# Fitting a helical minibinder to carbon monoxide dehydrogenase

A phenylalanine on one strand of the target, carbon monoxide dehydrogenase from a Nitrospirota bacterium, lies against the first two helices of a 71-residue minibinder. Beside it, a helical stretch of the target rich in leucine and isoleucine meets the binder's first and third helices.

Target sequence: MPETKKIFEVNAPIEKVWGFLRDMKQVGSCVPGCEGVCIVNEKDTDWKVMVSFGPFSKTIIMRAHTTLEDPPSKGEWTATGDDLYTKGSVELKKISEHKTEVTYWSSVSANGILAKLAEPIIKLKISADAAQFAECVKRKVEGKE

Starting binder sequence: SSSSAAALSRLISLVEYAVSVKDPDAKELRALIAAADDLLENAFNEGELPPEYRDSVERIRDKAKEMLAAQ

Co-folded model of the target and the binder:
Amino acid sequence: MPETKKIFEVNAPIEKVWGFLRDMKQVGSCVPGCEGVCIVNEKDTDWKVMVSFGPFSKTIIMRAHTTLEDPPSKGEWTATGDDLYTKGSVELKKISEHKTEVTYWSSVSANGILAKLAEPIIKLKISADAAQFAECVKRKVEGKE
Amino acid sequence: SSSSAAALSRLISLVEYAVSVKDPDAKELRALIAAADDLLENAFNEGELPPEYRDSVERIRDKAKEMLAAQ
């Protein structure tokens, strides 16, 4: 099962970083391809993600479910689409009053015939997405947007 | 290098599409085959991508050809 882990620092108090990460519409602005997030209830959100390929585009609907929330330091979730299952976690560690370490982890399971053949390359894609996410979170929380 | 970065971007686009497509139609299968062939000819054969990913791209192309022939 392809997975990635990204560790990065945010120059902000842990409560500020946590507050950003629990705001799903703000988090959605840092997810590559995300066109919108709809709050379904306190633990469930629907995510609309567009994937483009030449003249083709596909919109994927992913339903995310919060499986653990331990403020201000840990969150876990799953997300399910047609042939995609993802899960992930975020863990925050206070380094100082104005510096927080974020450990982001995610994994993807794809159940399509072509998707299984792409498995050796999927890690490249999810690692690139995690790097973009981390950079965006850092920028937005630190107020540099 | 910027040449390798462009090739990597094309590889990731192929993967995103291969992972996202449910029950691809003939047009989608032909697009996958063309993109895979382009990567093999114009990126892997030119040494612009790590060779360990070549097998996966070849298998995606070959499977897409099988699926197209079965339609």

All structures and outcomes here are computed predictions for each variant, not measurements. Each design is compared with the parent sequence, the best so far, and swaps carry forward only where stated.

## Along the target's helix and the rim

What does I to L at position 12, in binder helix 1, do?

Result: The swap is predicted to stabilize the complex and joins the parent sequence. Isoleucine touches target K125, while leucine also reaches L124, probably because it branches farther from the backbone.

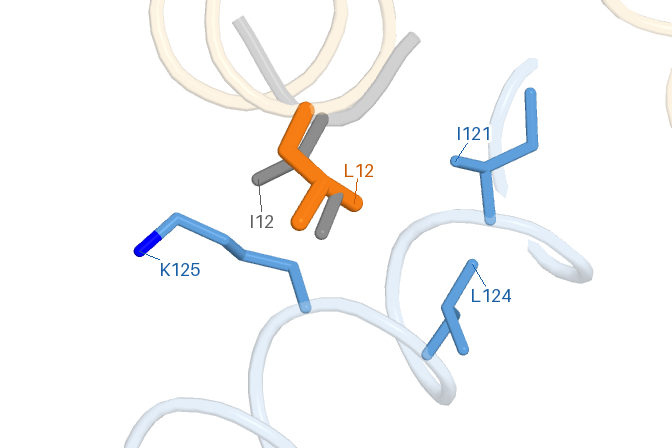
I to L at position 12, with the old side chain gray, the new one orange, and target I121, L124 and K125 blue. Dashes in these pictures mark polar contacts in a single prediction; the discussion ignores those that don't recur across predictions.

What about L to T at position 12, K to R at position 22 and A to M at position 31?

Result: Together they are predicted to be damaging. Binder T12 keeps leucine's partners, loop residue R22 grazes the target, and M31 in helix 2 trades target F53 for P55. Threonine's smaller nonpolar surface may matter, but no swap is isolated.

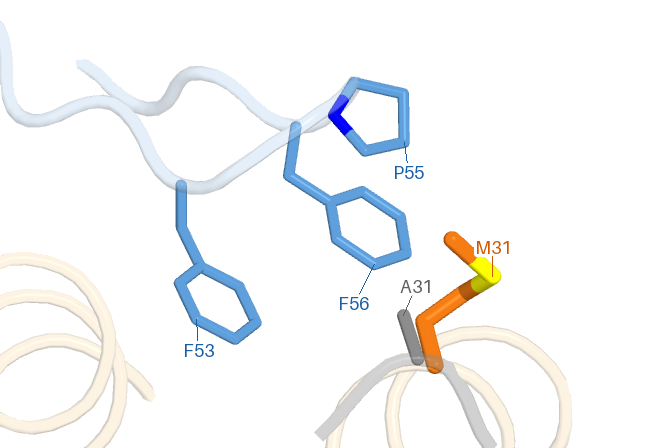
A to M at position 31, with target F53, P55 and F56.

How does L to K at position 8, in helix 1, fare?

Result: It is predicted to be tolerated, without gain. Lysine still rests against target L124, its hydrocarbon stem plausibly standing in for leucine.

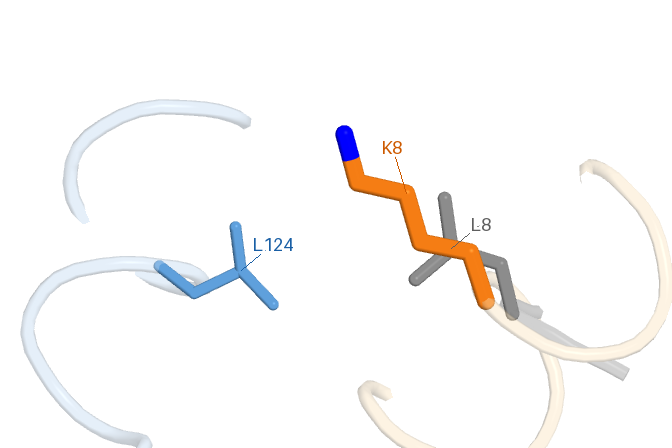
L to K at position 8, with target L124.

What follows from S to F at position 56, in helix 3?

Result: The swap is predicted to destabilize the complex greatly. Serine hydrogen-bonds to the backbone of target L117. The ring touches target P120 and I121 but cannot make that bond, and binder Y53 loses contact with P120, suggesting crowding.

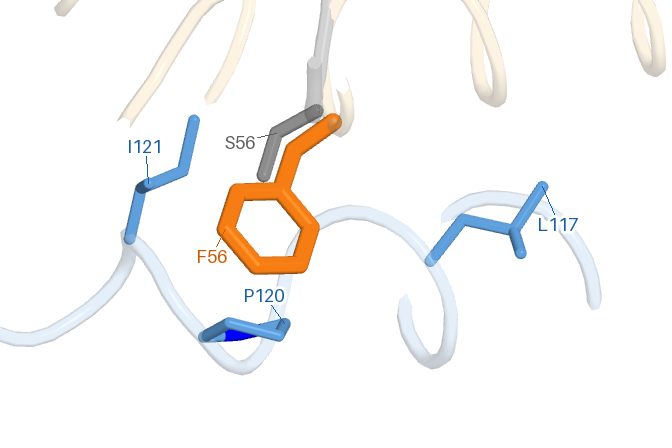
S to F at position 56, with target L117, P120 and I121.

## The middle of helix 1

What happens with V to L at position 15?

Result: Severe damage to the complex is predicted. Valine nestles among target A118, I121 and I122, whereas leucine keeps only I121. The longer side chain seems to fit this hollow poorly.

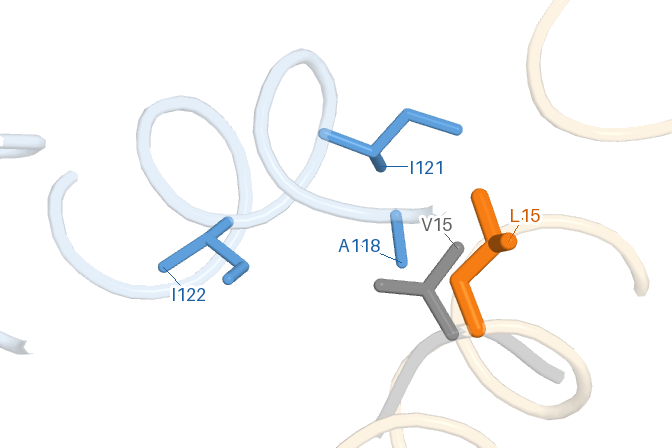
V to L at position 15, with target A118, I121 and I122.

How do E to F at position 16, Y to F at position 17 and R to K at position 59 combine?

Result: The design is predicted to leave stability about unchanged. Binder F16 gives up a salt bridge to target K125, but gains V49 and removes a negative charge near D129, effects that may cancel. Binder F17 loses target F56, while K59 in helix 3 stays on target L117.

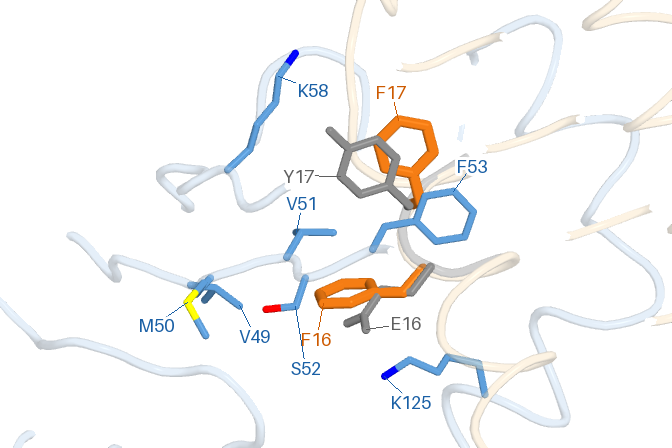
E to F at position 16 and Y to F at position 17, with target V49, V51, F53 and K125.

What does V to F at position 15 do?

Result: It is predicted to be highly damaging. The ring retains target A118 and I121 but loses I122. Both larger replacements fare badly, which suggests that space here is limited.

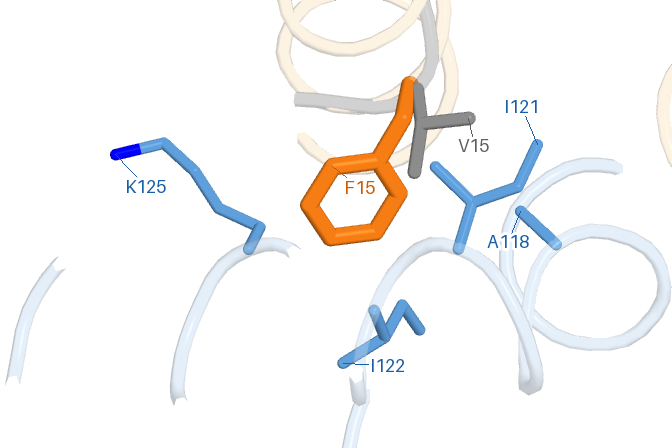
V to F at position 15, with target A118, I121 and I122.

## Between the target's strands and helix

What comes of V to R at position 19, S to Y at position 20 and K to L at position 63?

Result: These swaps are predicted to destabilize the complex. In helix 1, R19 adds target V108 and Y20 adds target I60 and L84, while L63 in helix 3 keeps lysine's partners. Placing arginine's charge among nonpolar residues may outweigh the added contact, though it is not tested alone.

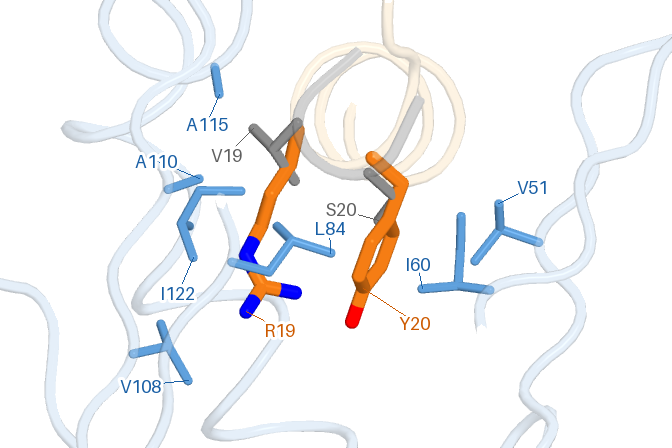
V to R at position 19 and S to Y at position 20, with target I60, L84, V108 and I122.

What about V to F at position 21, Y to F at position 53 and S to G at position 56?

Result: A large destabilization is predicted. The binder's loop residue F21 stays on target K58, but its F53 in helix 3 loses target P120, and its G56 loses the hydrogen bond to target L117. That bond is again a suspect, although the other swaps may contribute.

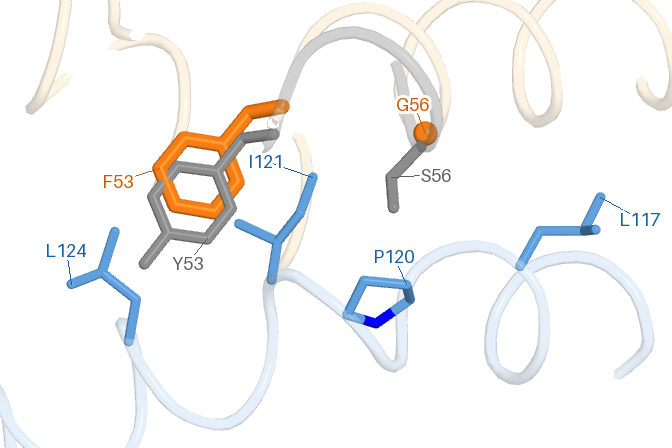
Y to F at position 53 and S to G at position 56, with target L117, P120, I121 and L124.

How do L to S at position 14, K to L at position 27 and V to A at position 57, one per helix, fare?

Result: The combination is predicted to be very damaging. The new residues keep their respective target neighbors, F53, F56 and, faintly, I121, while contacts shift around binder positions 19 to 21. Shrinking two nonpolar side chains may loosen the packing, but the contacts single out no cause.

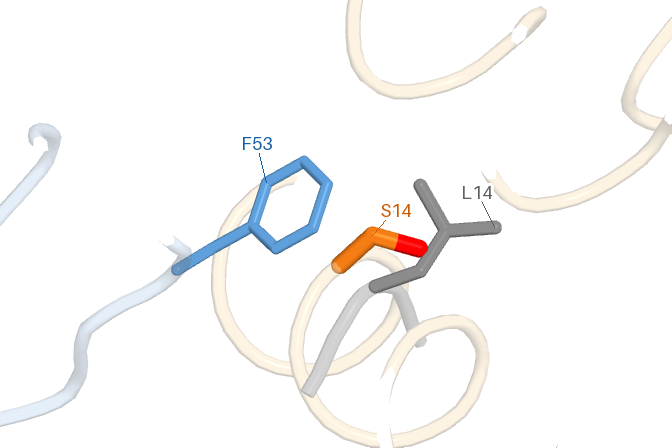
L to S at position 14, with target F53.

## Facing the target's strands

What happens in helix 1 with Y to W at position 17, A to V at position 18 and S to I at position 20?

Result: This design is predicted to be advantageous and becomes the parent sequence. Binder W17 keeps target V51, F53 and F56 and extends to S52, S57 and K58. Binder I20 adds target I60, and binder V18 stays on target L114. Broader coverage of the strands probably helps, but the credit belongs to the set.

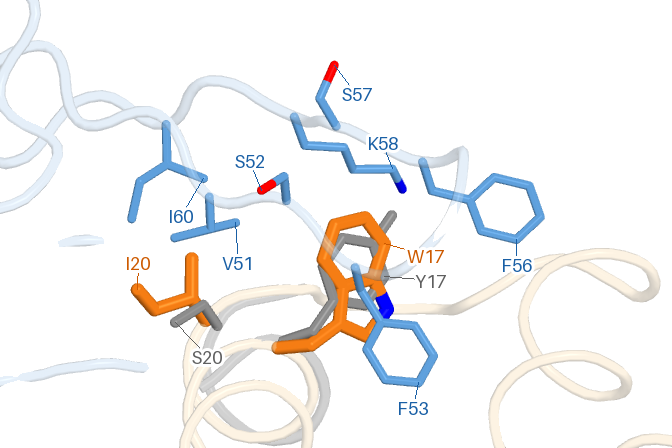
Y to W at position 17 and S to I at position 20, with target V51, F53, F56, K58 and I60.

What does E to Y at position 16 do?

Result: It is predicted to destabilize the complex. Tyrosine still touches target V51 and K125 but forms no salt bridge. That loss is an incomplete explanation, since phenylalanine was tolerated here alongside other swaps. Phenylalanine's contact with target V49, which tyrosine lacks, may have compensated.

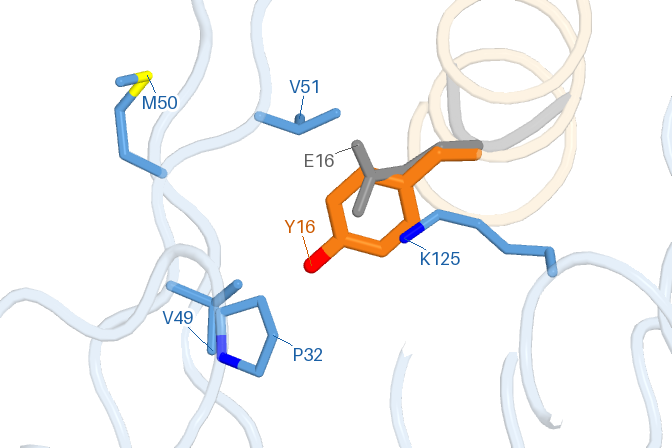
E to Y at position 16, with target V49, V51 and K125.

And L to F at position 14?

Result: The swap is predicted to be roughly neutral. Either side chain lies against target F53, so an aromatic ring apparently offers little beyond leucine.

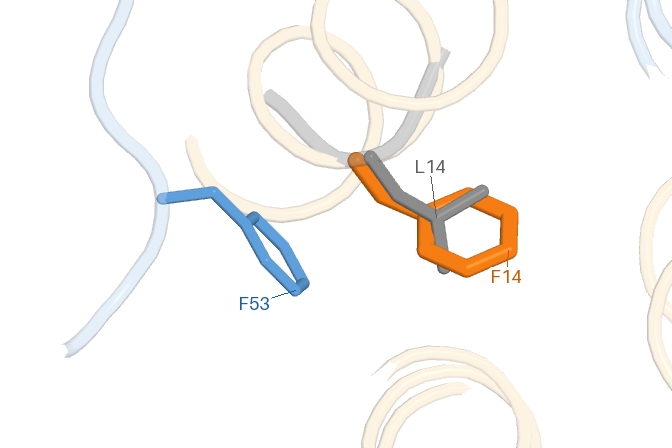
L to F at position 14, with target F53.

How does A to S at position 35, in helix 2, fare?

Result: Little change in stability is predicted. Serine preserves the contact with target F53, presumably because it is nearly as small as alanine.

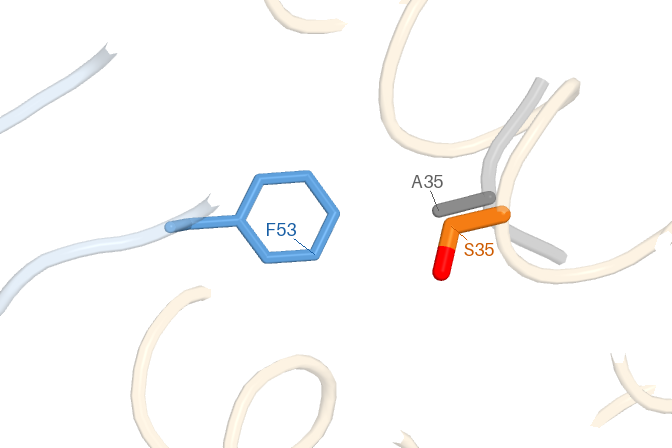
A to S at position 35, with target F53.

## The flanks on helices 2 and 3

What follows from A to L at position 64, in helix 3?

Result: Leucine is predicted to stabilize the complex and enters the parent sequence. Alanine scarcely reaches target L114, while leucine settles against it, probably filling a gap. Nearby, binder V19 regains target A115, though binder V18 and K63 lose target L114 and L117, respectively.

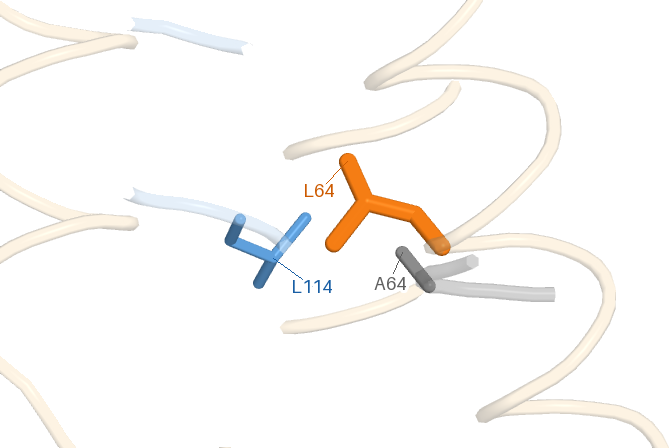
A to L at position 64, with target L114.

What about K to W at position 27, in helix 2?

Result: It is predicted to be tolerated, with no advantage. Tryptophan meets target F56 as lysine does, and its extra bulk finds no new partner.

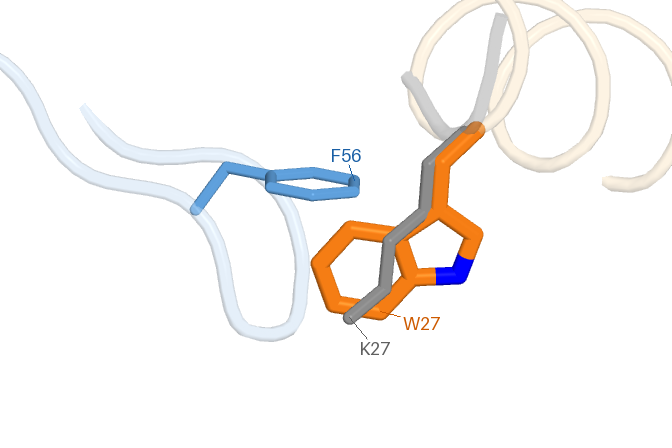
K to W at position 27, with target F56.

What does M to F at position 67, in helix 3, do?

Result: The complex is predicted to be about as stable as before. Both side chains cover target L114, suggesting that either nonpolar shape serves.

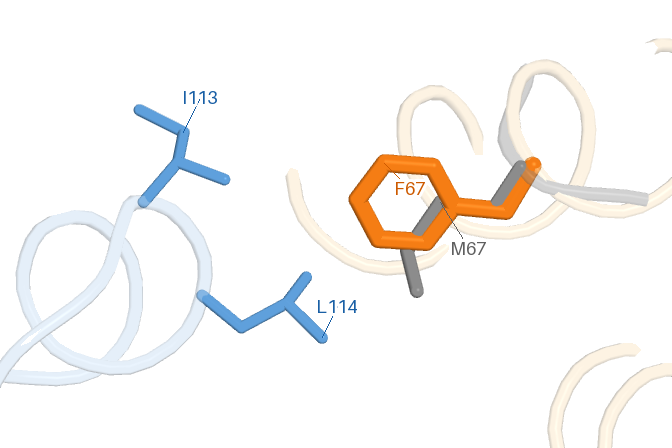
M to F at position 67, with target I113 and L114.

## The whole interface

The best design carries L12, W17, V18, I20 and L64, and is predicted to form a far more stable complex than the starting binder.

Final binder sequence: SSSSAAALSRLLSLVEWVVIVKDPDAKELRALIAAADDLLENAFNEGELPPEYRDSVERIRDKLKEMLAAQ

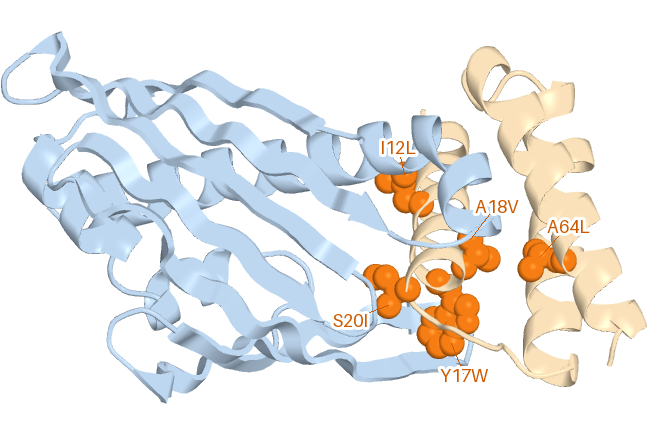
The final complex, with the target pale blue, the binder pale orange and side chains that differ from the start as orange spheres.

Against the target's helical stretch, the predictions favor closely fitted binder side chains: leucine at 12 beside target L124, compact valine at 15 beside target I121, leucine at 64 on target L114, and serine at 56 to bond with the backbone of target L117. Across the strands, they favor tryptophan at 17 and isoleucine at 20, as a set with valine at 18. Glutamate at 16 is preferred to tyrosine, while binder positions 8, 14, 27, 35 and 67 each accept an alternative without gain.

The predictions argue most clearly against enlarging binder V15 or replacing S56. Less certainly, because those swaps come in groups, they discourage threonine at 12, serine at 14 and arginine at 19, each of which brings a polar group against a largely nonpolar surface.